Side-chain requirements of a minibinder against a prevent-host-death protein

The target is a prevent-host-death protein from Rothia nasimurium. The site considered here is largely helical, with nonpolar side chains bordered by charged ones, and the binder is a 77-residue miniprotein.

Target sequence: MTRRDGENLVLMTEHEADERRNMFAIAAQIIAATTLEGGSLDERMATVFPWMLALDTGNRELYARELIDTARAAFATNQPKTLLVGVRSWFESATALAAGLDKVEPEWLAGPVAP

Starting binder: QSAKEAFKEILKLIMKVEENDEDSEEVLMEIMQKLFNVLLDFLELGDDNDDGNSEIIKELKKLLKKLQEFIEKFREQ

Predicted complex (target, then binder):
Amino acid sequence: MTRRDGENLVLMTEHEADERRNMFAIAAQIIAATTLEGGSLDERMATVFPWMLALDTGNRELYARELIDTARAAFATNQPKTLLVGVRSWFESATALAAGLDKVEPEWLAGPVAP
Amino acid sequence: QSAKEAFKEILKLIMKVEENDEDSEEVLMEIMQKLFNVLLDFLELGDDNDDGNSEIIKELKKLLKKLQEFIEKFREQ
Repeated sequence: MTRRDGENLVLMTEHEADERRNMFAIAAQIIAATTLEGGSLDERMATVFPWMLALDTGNRELYARELIDTARAAFATNQPKTLLVGVRSWFESATALAAGLDKVEPEWLAGPVAP
Repeated sequence: QSAKEAFKEILKLIMKVEENDEDSEEVLMEIMQKLFNVLLDFLELGDDNDDGNSEIIKELKKLLKKLQEFIEKFREQ
């Protein structure tokens, strides 16, 4: 199903809805991590965000806390991109450290997340 | 205000959504704002006490279920 430029206002609304849905989906994943039994925060976050396992332990703890703070900022300002861009940046950092993989956008970032 | 008091306020907001069946995007945003303001404090306190952790985890699981239901409604629109 394709849309034309004349429907750009609809696509912008649809794009905004996708970003908002993705922000809530990431929030759900953060909450899911917090419901896990046992383990430290970074261990529980890595269960839900497996790419964190590519980080060393110190960076995992840092990014787990930064993820929560970034979500807090995104919800406080109603700016989904704050969270989406942040997670994407951390994911790219993790993959670069683990294997030097070329950039491959994760499927949960399917929509454009341009500055 | 303590993390427990903030969590009680969040639960009251969730109950309002359930009872009124209102369009709750703004209420959900408020819930998320309040939750993430205290989440780190809550998790650090819970790590020290498994029994206290169990009660907090149960309430977080309820919130998670409501959040997942809300997200599914947006996807179905």

All structures and effects on binding are computational predictions rather than measurements. Initially, binder helix 2 lies against target residues from R20 to T34 and from R65 to N78, while helix 3 follows the target from R21 to T35. Each candidate is made from the current lead, the best design so far, and compared with it. Mutations always refer to the binder.

1. With R75L, the modelled interface improves. The original arginine, near the end of helix 3, rests against target R21. Leucine keeps that contact, adds a backbone hydrogen bond to it and reaches target F24 and A25. Elsewhere, binder Q68 and I71 gain target A32 and A28, which binder L64 leaves as it replaces I57 against target T35. Exchanging a positive charge beside an arginine for a nonpolar group plausibly explains the gain. This candidate becomes the current lead.

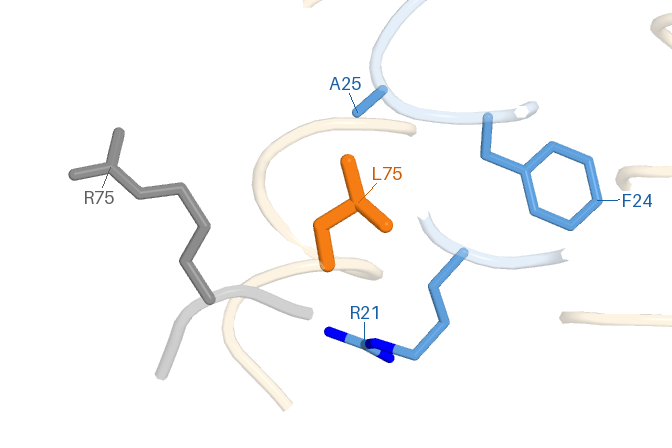
R75L beside target R21, F24 and A25, with the old binder laid onto the new pose, the old side chain gray, the new one orange and target residues blue. Only one of the repeated predictions is pictured each time, with dashes for its possible hydrogen bonds; the text follows the consensus of the predictions, so the two can differ.

2. E76K leaves the modelled interface essentially unchanged, and the lead is retained. Glutamate and lysine alike only graze target R21 from this helix 3 position, probably too lightly for the charge reversal to matter.

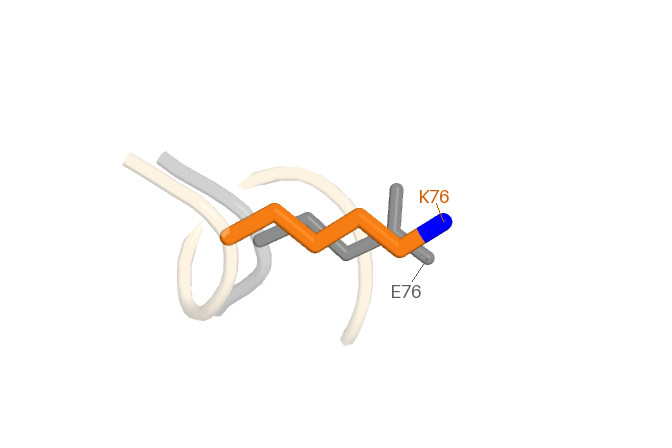
E76K, with no target residue close enough to be drawn.

3. L67A and L75H are combined in helix 3, and the modelled interface deteriorates sharply. Alanine loses the leucine's marginal contact with target I31. Histidine gives up the backbone hydrogen bond to target R21 and the contact with F24, and only brushes R21 and A25. Reduced nonpolar packing is a likely cause, although the two effects cannot be separated. Both leucines stay.

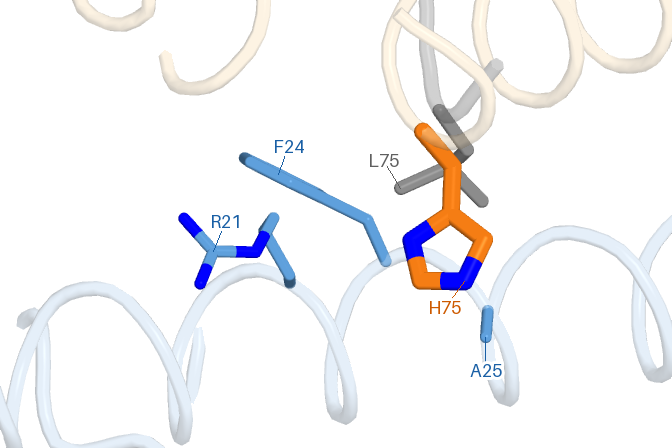
L75H with target R21, F24 and A25.

4. The pair L40I and I71L makes little difference to the modelled interface and is not adopted. In helix 2, isoleucine 40 keeps target I68 and adds R65; in helix 3, leucine 71 still covers target F24 and A28. Binder F74 gains a backbone hydrogen bond to target R21. Both exchanges conserve size and hydrophobicity, which may explain the tolerance.

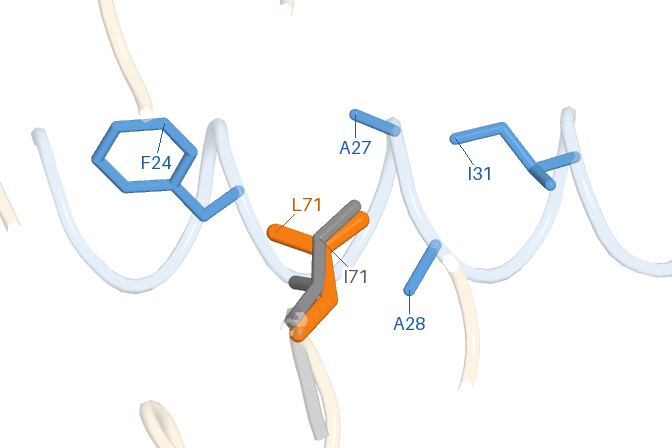
I71L with target F24, A27, A28 and I31.

5. When L43E and Q68L are introduced together, the modelled interface improves. Glutamate 43, in helix 2, preserves the contacts with target T34 and L41 and adds a salt bridge to R44. In helix 3, where glutamine met only target A32, leucine spans the nonpolar patch of A28, I31 and A32. Binder F36 also gains target I31, and binder K61 hydrogen bonds to the backbone of target L36. Either mutation could account for the benefit, and both pass into the new lead.

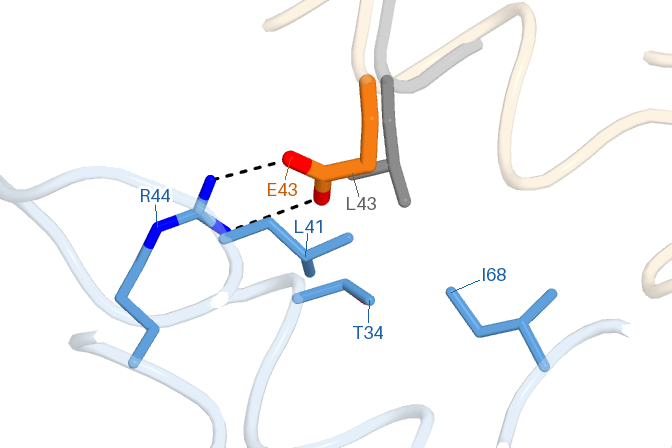
L43E with target T34, L41, R44 and I68.

6. The modelled interface deteriorates with L40A, which is discarded. Alanine touches target R72 but no longer reaches I68, and along the same helix binder F36 loses target I31 while binder E43 loses target T34 and L41. Since isoleucine is tolerated here, position 40 appears to need nonpolar bulk more than a particular shape.

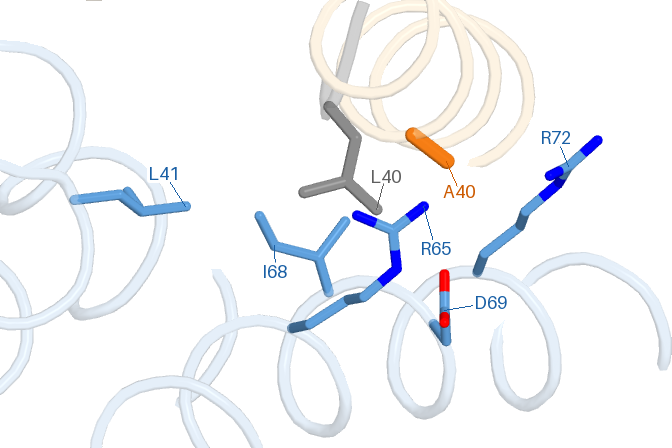
L40A with target L41, R65, I68, D69 and R72.

7. K65R, in helix 3, has no appreciable effect on the modelled interface. Arginine keeps the lysine's contact with target T35, adding a hydrogen bond to its backbone and a salt bridge to target E37. The cost of stripping water from these polar groups may offset the new bonds. The lead keeps lysine.

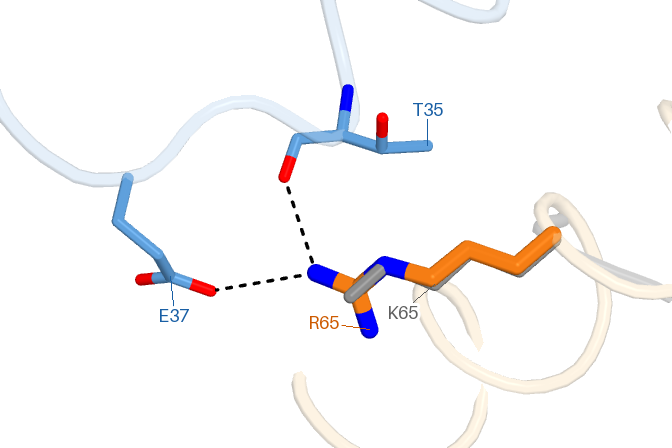
K65R with target T35 and E37.

8. Combining L39A with E59R causes a large deterioration of the modelled interface, and neither is kept. In helix 2, leucine 39 bridges target T34 and I68, whereas alanine reaches only T34. Binder E43 also loses target T34, and binder I71 loses target A28. Position 59, in helix 3, has no persistent target contact in either form, so the shortened leucine is the likelier cause, though an indirect effect of arginine remains possible.

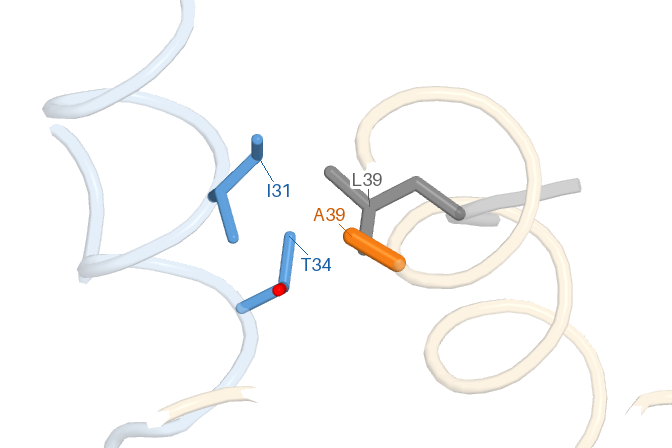
L39A with target I31 and T34, the old binder laid onto the new pose.

9. After L35V, the modelled interface is much as before. The smaller valine still meets target I31 from helix 2, which apparently suffices, even though binder E43 slips away from target T34. The current lead stands.

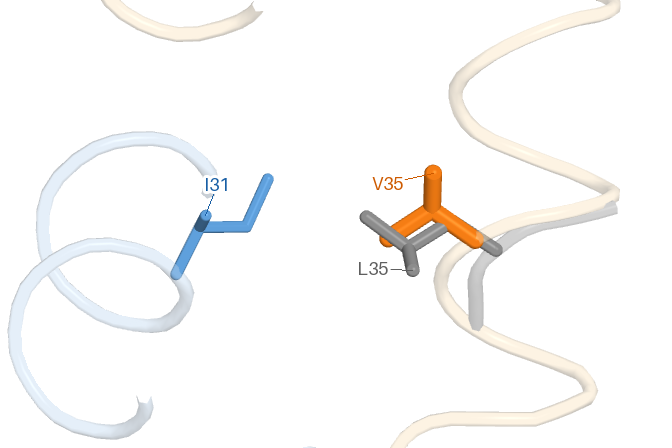
L35V beside target I31.

10. With E44D, the modelled interface holds steady. Glutamate at this helix 2 position has no lasting target contact in the lead, while the shorter aspartate forms a salt bridge with target R65. The added ion pair brings no evident advantage, and the mutation is not carried forward.

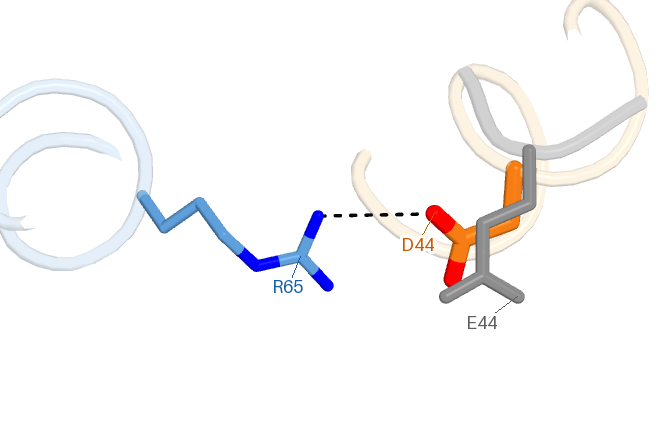
E44D beside target R65.

11. M29A leaves the modelled interface about level with the lead, which is retained. Methionine lies against target M23, F24, F75 and N78, whereas alanine merely skims R20, F24 and F75. Nearby in helix 2, binder Q33 loses its hydrogen bond to the backbone of target F75 but gains target A76, and binder E25 gains target F24. These additions may compensate, but the contacts do not clearly explain why so much packing is dispensable.

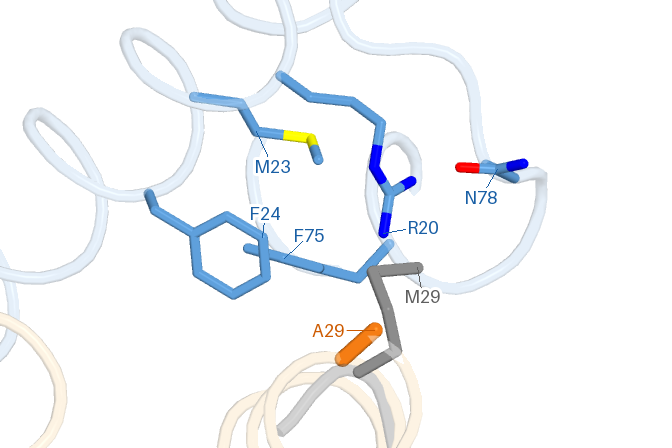
M29A with target R20, M23, F24, F75 and N78.

12. F36L and L39K are made together in helix 2, and the modelled interface deteriorates severely. Phenylalanine fills a surface formed by target A27, I30, I31, A71, R72 and F75, of which leucine retains only R72 and F75. Lysine abandons target T34 and I68, which binder F42 now contacts, and binder L35 and L40 lose their nonpolar partners. A new salt bridge from binder E26 to target R20 does not rescue the candidate, which is rejected. Lost aromatic bulk and a charge in a hydrophobic position may both contribute.

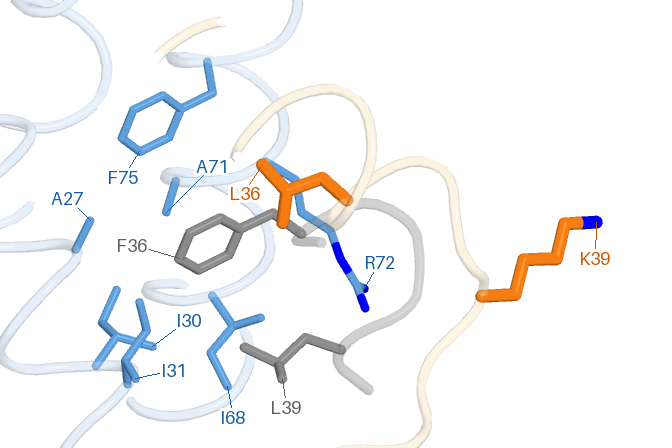
F36L and L39K with target A27, I30, I31, I68, A71, R72 and F75.

13. In the candidate carrying L28M and Q77Y, the modelled interface deteriorates. Methionine in helix 2 meets target F24 as leucine does, and the terminal residue remains at the fringe of target R21. Binder L75 even gains contact with target F24, so the contacts do not explain the decline. Neither mutation is kept.

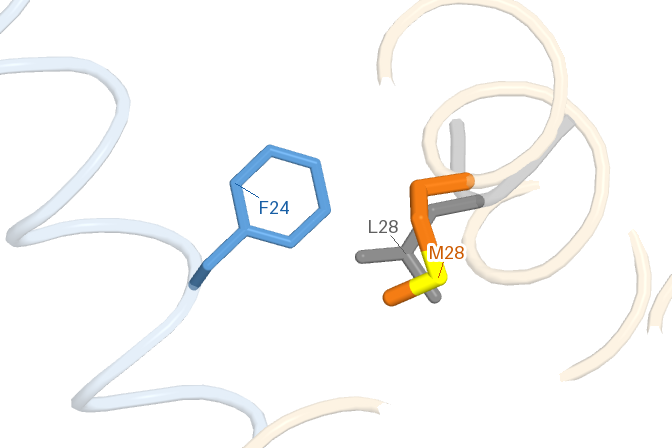
L28M beside target F24.

14. L39I produces no real change in the modelled interface, and the lead stays. Isoleucine still bridges target T34 and I68, although binder F36 loses target I31 and binder E43 loses target T34. Set beside the alanine and lysine candidates, this suggests that position 39 needs a large aliphatic group, with some freedom in branching.

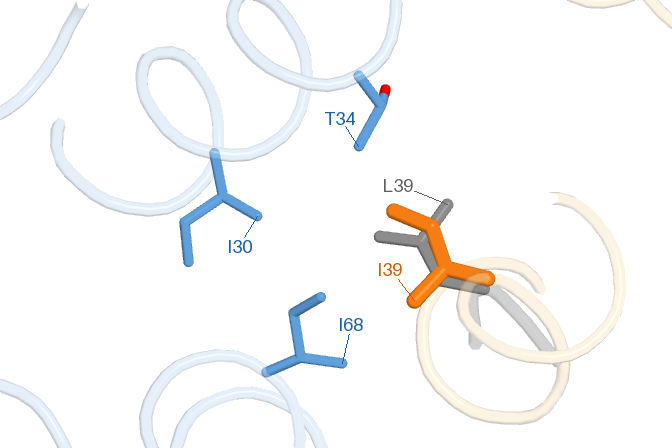
L39I with target I30, T34 and I68.

15. Pairing N37R with L75E makes the modelled interface deteriorate, so both are dropped. Position 37, in helix 2, has only a glancing contact with target R72 before and after. Glutamate 75 stays against target A25 and hydrogen bonds to its backbone, but loses the leucine's packing and backbone bond with target R21. No salt bridge to that arginine appears. The result fits a nonpolar preference at position 75, although N37R may share responsibility.

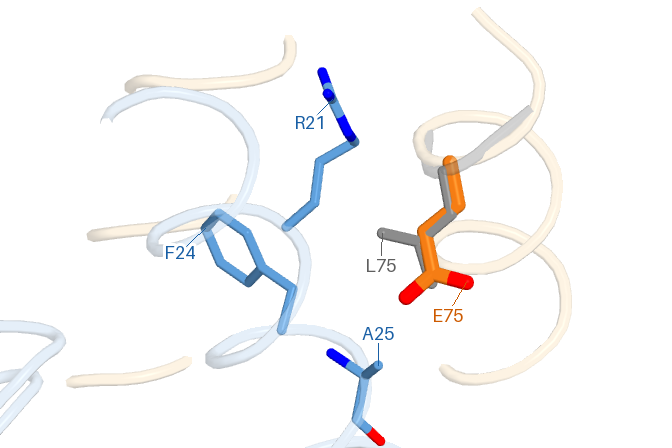
L75E with target R21, F24 and A25.

16. With M29I and Q33D, both in helix 2, the modelled interface deteriorates and the lead is unchanged. Isoleucine keeps only target F24 among the methionine's partners. Aspartate loses the glutamine's hydrogen bond to the backbone of target F75 and scarcely reaches that residue. Because M29A sheds similar contacts without penalty, their loss alone seems insufficient; a negative charge near the aromatic ring, or isoleucine's branched shape, may be responsible.

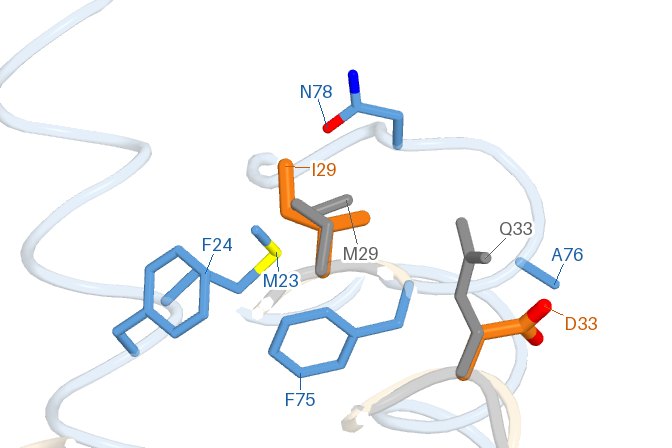
M29I and Q33D with target M23, F24, F75, A76 and N78.

17. L28Q together with F36W brings a steep deterioration of the modelled interface, and the pair is set aside. Glutamine still touches target F24, but offers a polar amide to its ring. Tryptophan retains the phenylalanine's partners except target I31, while binder E43 and I71 lose target T34 and A28, respectively. The larger ring may disturb the fit between the helices, but its effect cannot be distinguished from that of glutamine.

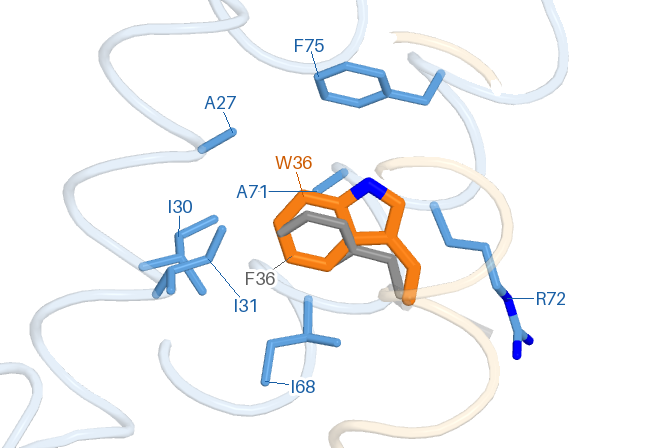
F36W with target A27, I30, I31, I68, A71, R72 and F75.

18. When E25I accompanies L68A, the modelled interface deteriorates. Isoleucine in helix 2 contacts target R20 and F24 but cannot form the glutamate's salt bridge with R20. Alanine 68 loses target A32 and only lightly meets A28 and I31. Either loss could matter, and new contacts from binder L67 to target I31 and binder L75 to target F24 do not make up the difference. The lead is retained.

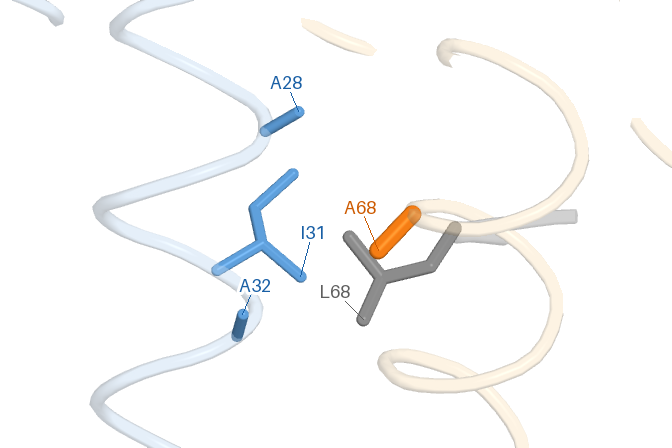
L68A with target A28, I31 and A32.

The best design overall is candidate 5, which carries L43E, Q68L and R75L. Its modelled interface is far better than that of the starting binder and is predicted with confidence.

Final binder: QSAKEAFKEILKLIMKVEENDEDSEEVLMEIMQKLFNVLLDFEELGDDNDDGNSEIIKELKKLLKKLLEFIEKFLEQ

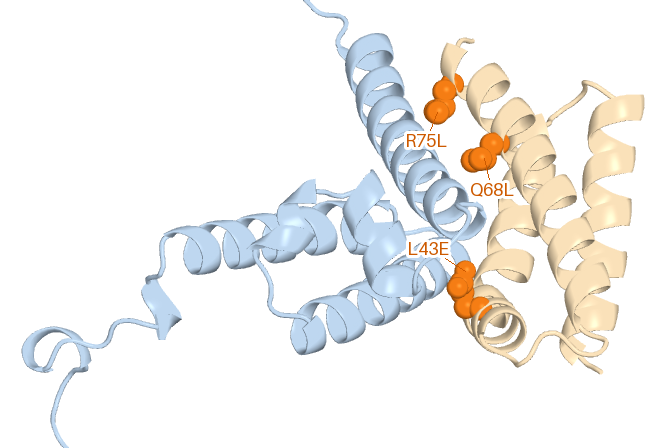
The final complex, with the target pale blue, the binder pale orange and side chains that differ from the start as orange spheres.

Against this target, the predictions favor a continuous hydrophobic face across two binder helices. On helix 2, this means phenylalanine at 36, against target A27, I30, I31, A71, R72 and F75, and leucine or isoleucine at 39 and 40, against target I68. Binder L28, M32 and an aliphatic residue at 35 extend the face over target F24 and I31. On helix 3, leucine is favored at 75, beside target R21 and A25, and probably at 68, over target A28, I31 and A32. At the margins, binder E25 and E43 pair with target R20 and R44, though neither contribution is isolated, and further salt bridges from binder positions 44 and 65 bring no predicted gain.

The predictions disfavor alanine at binder position 40. On the less direct evidence of paired mutations, they also disfavor shortening 39, 67 or 68, resizing the side chain at 36, placing aspartate at 33, and putting polar or charged groups at 28, 39 or 75. Well-fitted nonpolar side chains at the core positions appear to matter more than additional contacts around the edge.